Design review of a minibinder against an ACT domain-containing protein

Target, an ACT domain-containing protein: MTLSILDGLFSICRLEERPGIPDWVTHGHFFSVTLDDGELSVVCREENVPSDTRQDQGWKCLELEGPLDFTITGIMAAITNPLADAGVSIFVISTYKTEYIMVKEDDLEKATLALTQQGHLVNS

Starting binder, 63 residues: QRFRFAPDAPSDVSREEIREFLNRILDESGGEDLEINVLVDEDGNVYAFVTYADGERRLERIR

Structure prediction before any mutation:
């Protein structure tokens, strides 16, 4: 599989549900909004997040390049298992079109090595 | 090999329109769980994928 490292850093932000989504969330080409058990959270570009926002900083995003064949089982396991074996903490944001694998910046080199040792390509 | 969204995704949507769309979906959910994943490509096409509380996933139109 081929993954692309997206430019810049991302944050996971905890927001109050009111008064709704702040404008800085939408300043990027990729972002995620989740309402889970009354808690509003976002994943967005770190550079856009105000400094007083409750956030978990320092995430890099790996975009799984397509085309994805939805009939192939184990695609995500083939990516996530090497990362787990290398001790890399991740989270995944799934879309209809592709997968985004988030890793801590400090783990990016270790993550890249684990993936390339399994025959994946990692483009930066 | 590229995976592309359907051609009916709007290409001239402003960031404020995206924010208004997000707020509308959140308001309409009535506090039920949901996830909204947004991509804005280099040409300005906007793709919004929503996973609703019942597990239904849809490509939502902003307009």
């Amino acid at each position: 599989m081929t993954l692309s490292i997206l430019d810049g850093l991302f944050s996971i932000c905890r927001l109050e549900e009111r008064p709704g989504i702040p404008d800085w969330v939408t300043h990027g080409h990729f972002f995620s909004v989740t309402l889970d058990d009354g808690e509003l959270s976002v994943v967005c570009r770190e550079e856009n997040v105000p400094s007083d926002t409750r956030q978990d900083q320092g995430w890099k995003c790996l975009e799984l390049e397509g085309p994805l064949d939805f009939t192939i089982t184990g695609i995500m396991a083939a990516i996530t298992n090497p990362l787990a074996d290398a001790g890399v903490s991740i989270f995944v944001i799934s879309t209809y079109k592709t997968e985004y694998i988030m890793v801590k910046e400090d783990d990016l080199e270790k993550a890249t090595l684990a993936l390339t040792q399994q025959g994946h390509l990692v483009n930066s | 090999q590229r995976f592309r969204f359907a051609p009916d995704a709007p290409s001239d949507v402003s960031r404020e329109e995206i924010r208004e769309f997000l707020n509308r979906i959140l308001d309409e959910s009535g506090g039920e769980d949901l996830e909204i994943n947004v991509l804005v490509d280099e040409d300005g096409n906007v793709y919004a994928f929503v996973t609703y509380a019942d597990g239904e996933r849809r490509l939502e139109r902003i307009r």

The site centers on a target strand running from F30 to D36. The binder's first strand pairs with it, forming backbone hydrogen bonds from binder L34, I36, V38 and V40 to target L35, V33, F31 and the adjoining H29. The binder's helix covers a largely hydrophobic patch around target I21, F31, L35 and L40, while the binder's sheet reaches the target stretch from I93 to Y100.

All structures and binding changes here come from a model's predictions, not from measurements. Each design is compared with the parent sequence, meaning the best one up to that point.

Design 1. L34E, in the binder's first strand, makes the modelled interaction much weaker. Binder L34 pairs with target L35 through its backbone, and with glutamate there the model cannot place the binder reliably. Glutamate has the same backbone groups, so the likely cause is the side chain, which puts a charge where hydrophobic packing may be needed. The change is dropped.

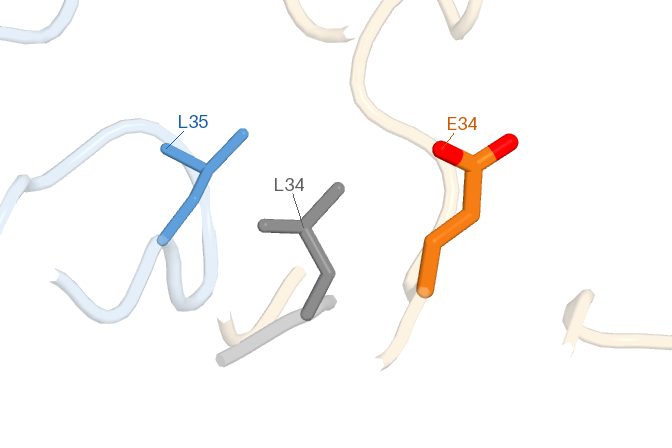
Binder change L34E beside target L35, with the old side chain in gray, the new one in orange and the target in blue. Only one of the repeated predictions is pictured each time, with dashes for its possible hydrogen bonds; a bond that most other predictions lack is treated as absent in the text.

Design 2. Q1S at the binder's N-terminus and V40T in its first strand are together predicted to weaken binding greatly. In the parent sequence, Q1 has no consistent contact, while V40 lies against target H29 and hydrogen-bonds to its backbone. The variant has no dependable binding mode. A polar hydroxyl at position 40 is the more plausible cause, but neither change is tested alone, and neither is kept.

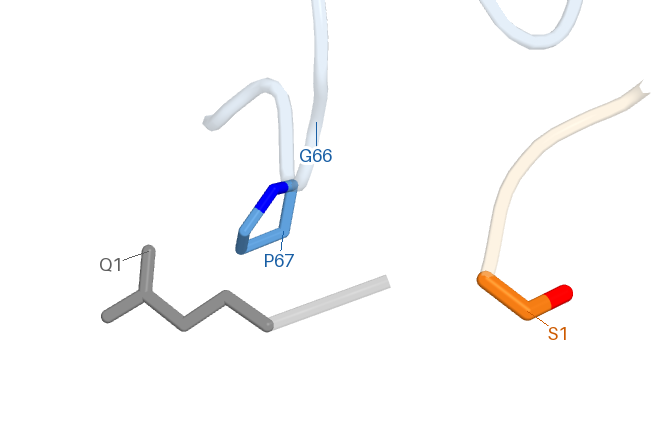
Binder change Q1S, with the variant overlaid on the parent sequence's pose, near target G66 and P67.

Design 3. E35Q, in the binder's first strand, gives a poorer predicted binder. The glutamate only grazes target S32, V33, T34, I93 and S94, whereas glutamine hydrogen-bonds to target T34. Binder F5 and L34 gain packing on target Y100 and L35, but binder V38 and V40 lose their backbone bonds to target F31 and H29. Fraying at that end of the strand pair probably outweighs the gains, and the starting binder remains the parent sequence.

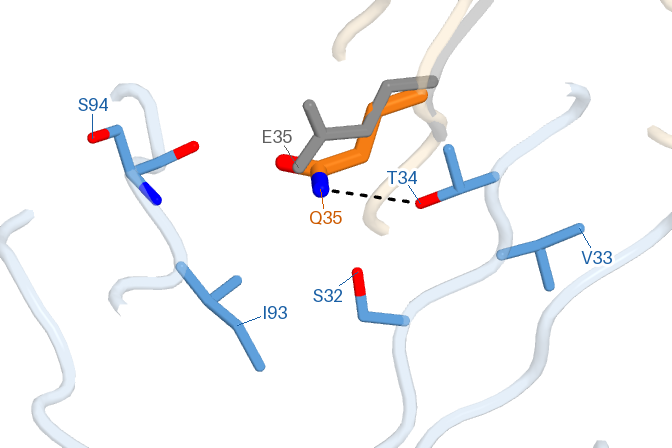
Binder change E35Q with target S32, V33, T34, I93 and S94.

Design 4. With L39T and V40I in the binder's first strand, the modelled interaction gets stronger. Binder L39 rests on target F30 and Y100; threonine keeps Y100 and exchanges F30 for T95. Binder I40 retains the backbone bond to target H29, though packing there lapses, as does the contact between binder F3 and target K97. Both new residues are beta-branched and favor strands, which may steady the pairing, but their contributions cannot be separated. Both are carried forward.

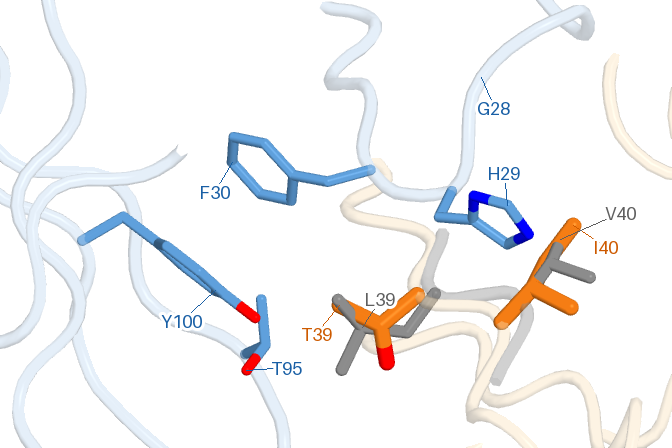
Binder changes L39T and V40I with target G28, H29, F30, T95 and Y100.

Design 5. D41L, further along the same binder strand, is predicted to weaken binding sharply. The aspartate lightly touches target K97, and leucine finds no lasting partner. Binder T39 and F49 lose packing on target Y100 and Y96, while binder R15 and Y47 gain it on target H27 and Y96. Removing a negative charge near the lysine may cost an attraction that helps position the sheet. D41 stays.

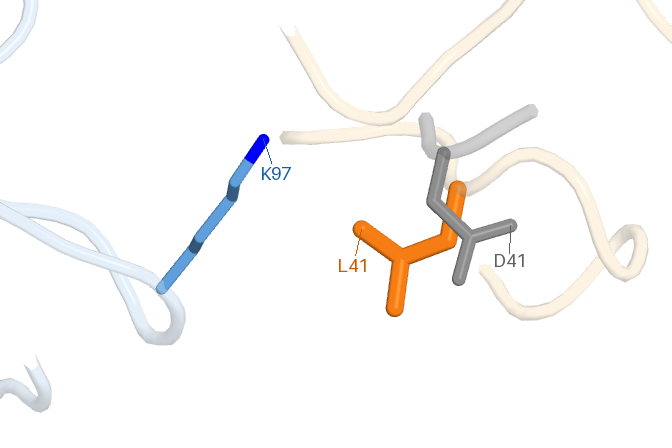
Binder change D41L near target K97.

Design 6. Combining V38M with the reversion T39L in the binder's first strand yields a much poorer predicted binder. In the parent sequence, V38 both pairs with and packs against target F31, and T39 touches target T95 and Y100. The new complex is too uncertain to read. Since the starting binder accommodates L39, suspicion falls on the long, flexible methionine, although it is not isolated. Both changes are discarded.

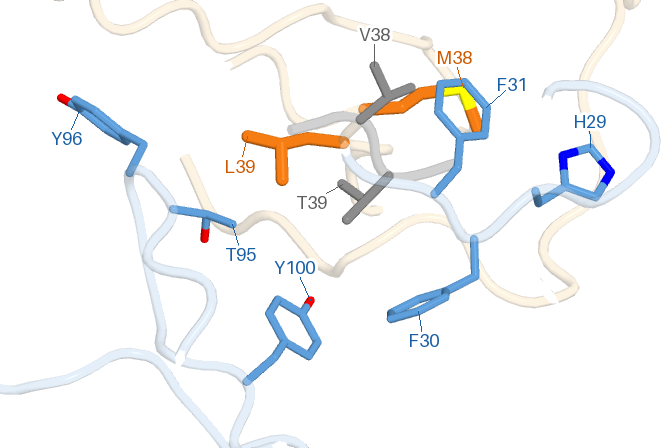
Binder changes V38M and T39L among target H29, F30, F31, T95, Y96 and Y100.

Design 7. L34T in the binder's first strand leaves the modelled interaction much weaker. The backbone bond to target L35 survives. In the helix, binder L26 loses target L40, while binder R15 and I18 pick up target H27 and T26. These shifts hardly explain so large a drop. Taken with L34E, the result suggests that a sizeable hydrophobic side chain is needed here, perhaps to support the binder's own fold. L34 is retained.

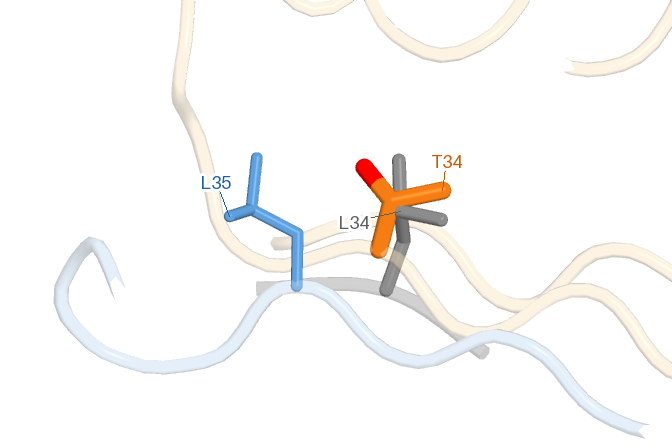
Binder change L34T beside target L35.

Design 8. E35Q, now made on the binder carrying T39 and I40, is predicted to strengthen binding. Glutamine again replaces glancing contacts with a hydrogen bond to target T34. This time the strand pairing holds, and binder F3 and P7 gain packing on target P67 and Y96. The contrast with design 3 suggests that T39 and I40, one or both, secure the strand enough for the new bond to pay off. Q35 joins the parent sequence.

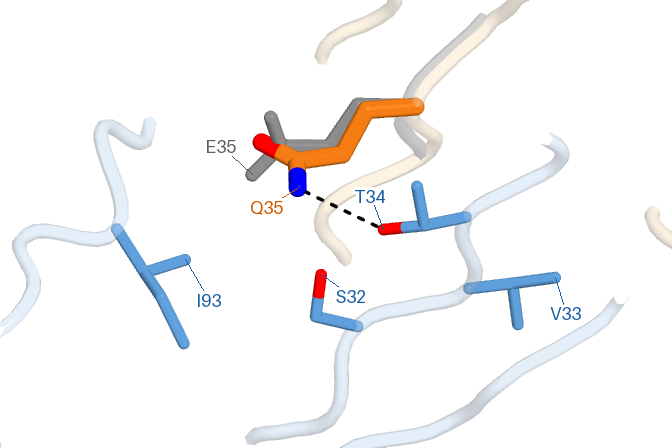
Binder change E35Q with target S32, V33, T34 and I93.

Design 9. F5I in the binder's N-terminal loop and R15P in its helix make the modelled interaction weaker. Binder I5 packs against target Y96, which F5 only brushes. Binder R15 hydrogen-bonds to the backbone of target T26 and G28; proline makes a backbone bond to T26 and touches T26 and H27, but gives up G28. Binder I18 gains target T26, while binder F3, P7 and L22 lose target P67, Y96 and V33. This pair alone cannot show which change is responsible, and neither is kept.

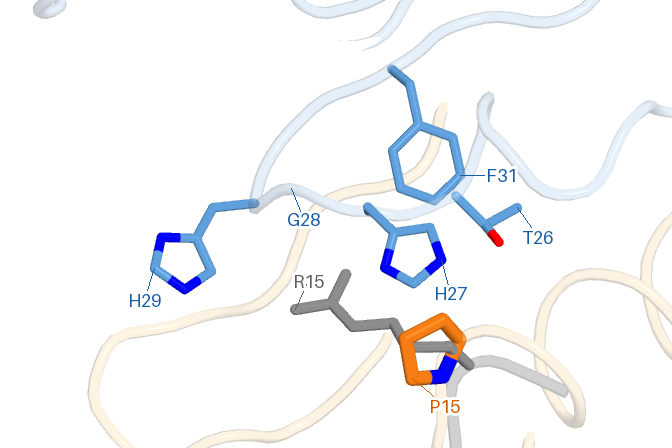
Binder change R15P with target T26, H27, G28, H29 and F31.

Design 10. P10S, in a binder loop, together with R15P gives a poorer predicted binder. Neither proline nor serine at position 10 holds a contact with the target. Binder P15 again bonds to target T26 and leans on H27 without bonding to G28, and the gains and losses elsewhere repeat those of design 9. The shared pattern points toward R15P. The parent sequence stands.

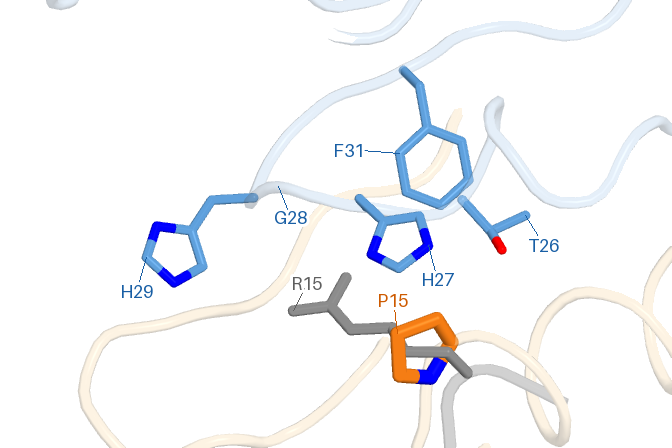
Binder change R15P near target T26 through H29 and F31.

Design 11. R15P by itself is predicted to weaken binding. The contacts shift as in design 10, so this binder change is sufficient to produce the pattern. Arginine's long side chain can donate hydrogen bonds to backbone carbonyls at target T26 and G28. Proline has no such donor, and its packing against target H27 apparently does not compensate. R15 stays.

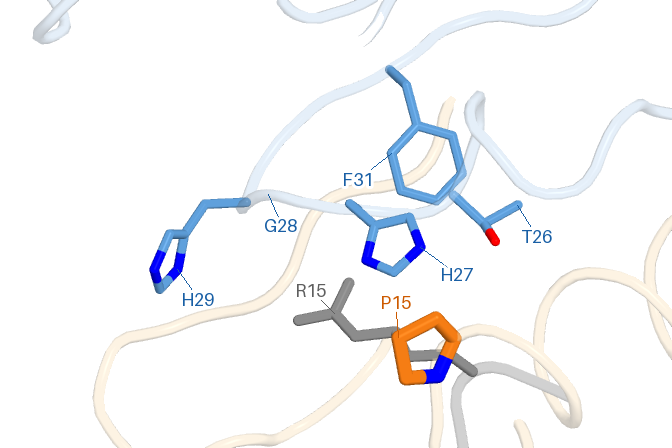
Binder change R15P alongside target T26, H27, G28, H29 and F31.

Design 12. With P7V in the binder's N-terminal loop and I36L in its first strand, the modelled interaction gets much weaker. In the parent sequence, P7 sits against target Y96 and I36 pairs with target V33. The model finds no convincing placement for the variant. Losing beta-branching in the middle of the paired strand could be the cause, as could loosening the loop. Both changes are dropped.

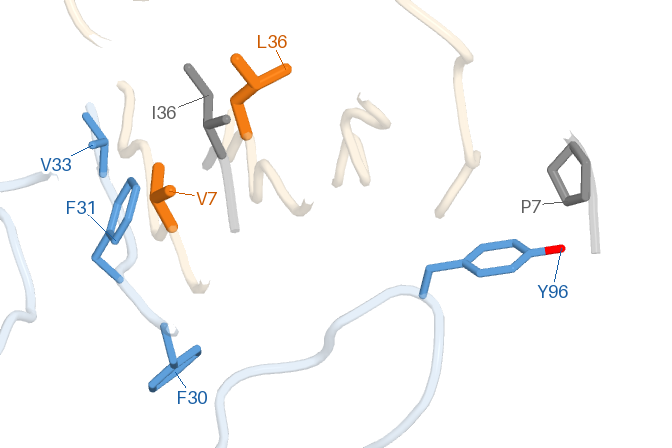
Binder changes I36L and P7V, overlaid on the parent sequence's pose, with target F30, F31, V33 and Y96.

Design 13. F5Y in the binder's N-terminal loop and V38I in its first strand leave predicted binding about the same. Binder I38 keeps both the pairing and the packing with target F31, consistent with a preference for beta-branched residues here. Binder Y5 gains a backbone hydrogen bond to target Y96, and binder Y47 packs against that residue too. In exchange, binder F3 and P7 lose target P67 and Y96, and binder D41 loses the salt bridge it makes to target K97 in the parent sequence. The effects may cancel, and the changes are not adopted.

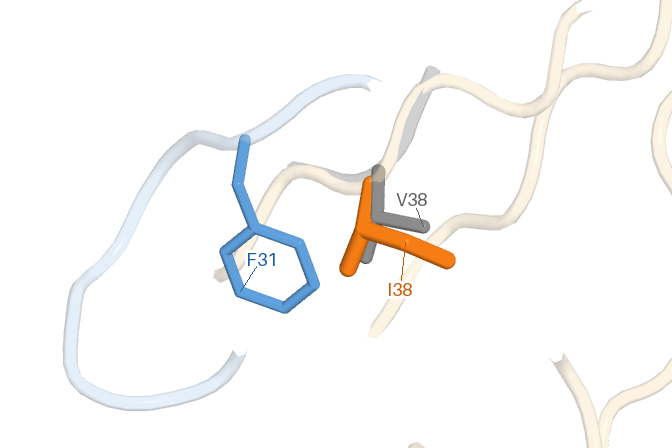
Binder change V38I beside target F31.

Design 14. D33K, in the loop before the binder's first strand, and Y47R, in its second strand, produce a poorer predicted binder. Lysine removes a like-charge pairing with target D36 and still touches it, but forfeits the aspartate's hydrogen bond to the backbone of target D37. Arginine keeps the tyrosine's contact with target K97 while bringing two positive charges together. Binder Q35 gains packing on target T34, but binder P7 loses target Y96, and binder L22 and L26 lose target V33. Either change could account for the result, and neither is kept.

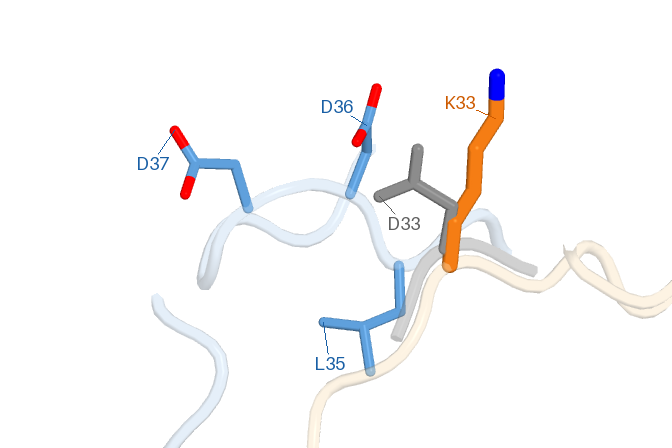
Binder change D33K with target L35, D36 and D37.

Design 15. S29R, late in the binder's helix, weakens the modelled interaction. Serine just reaches target L35, and arginine makes no stable contact. Binder R15 gains target H27, while binder F3, P7 and L22 lose target P67, Y96 and V33. The larger side chain may alter how the binder sits, but the local contacts offer no clear explanation. S29 is retained.

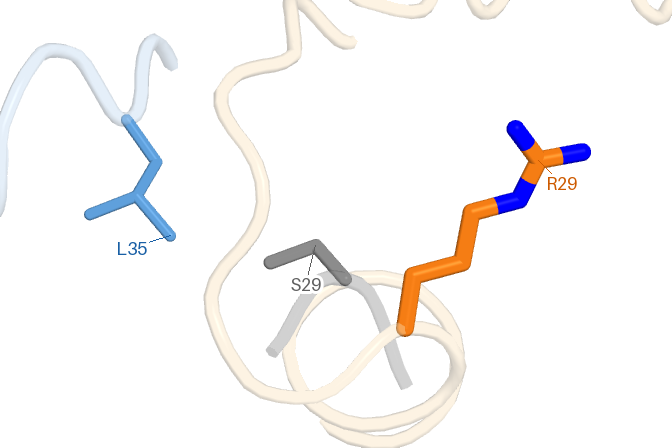
Binder change S29R near target L35.

Design 16. E32R, in the loop after the binder's helix, and R57Q, in its third strand, are predicted to weaken binding. Position 32 only skims target L35 with either residue. Binder R57 hydrogen-bonds to target S94, a contact the shorter glutamine does not make. Binder L34 gains packing on target L35, but binder F3, P7 and L22 again lose target P67, Y96 and V33. The missing hydrogen bond is a plausible cause, though the charge reversal may contribute. Neither change is kept.

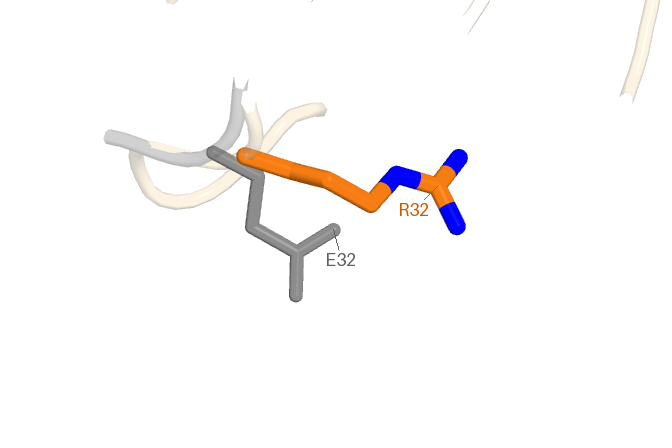
Binder change E32R, with no target residue close enough to be drawn.

The best overall is design 8, which carries E35Q, L39T and V40I. It is a much better predicted binder than the start, and its interface is modelled with confidence.

Final binder: QRFRFAPDAPSDVSREEIREFLNRILDESGGEDLQINVTIDEDGNVYAFVTYADGERRLERIR

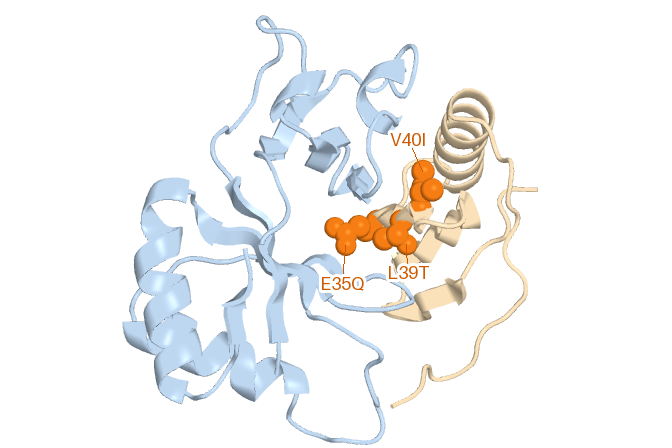
The whole final complex, with the target in pale blue, the binder in pale orange and the side chains that differ from the start as orange spheres.

Against this target, the predictions favor an intact binder strand from position 34 to 40, paired with target L35 through H29. The preferred binder residues are leucine at 34 and beta-branched hydrophobics at 36, 38 and 40, although the evidence for those three comes from paired changes. Between them, neutral polar residues fit: binder Q35 bonds to target T34, N37 to target S32 and S94, and T39 rests on target T95 and Y100. Q35 helps with T39 and I40 in place and hurts in the starting sequence.

Around the strand, the favored model has binder I18, L22 and L26 covering the hydrophobic patch and aromatic Y47 and F49 lying along target S94 to K97. At the rim, it keeps binder R15 for the backbone of target T26 and G28, binder D41 for target K97, and binder D33 and R57 for hydrogen bonds to target D37 and S94. The predictions argue against polar residues at binder position 34, proline at 15, leucine in place of the acid at 41 and arginine at 29, and against gaining a side-chain contact at the expense of strand pairing.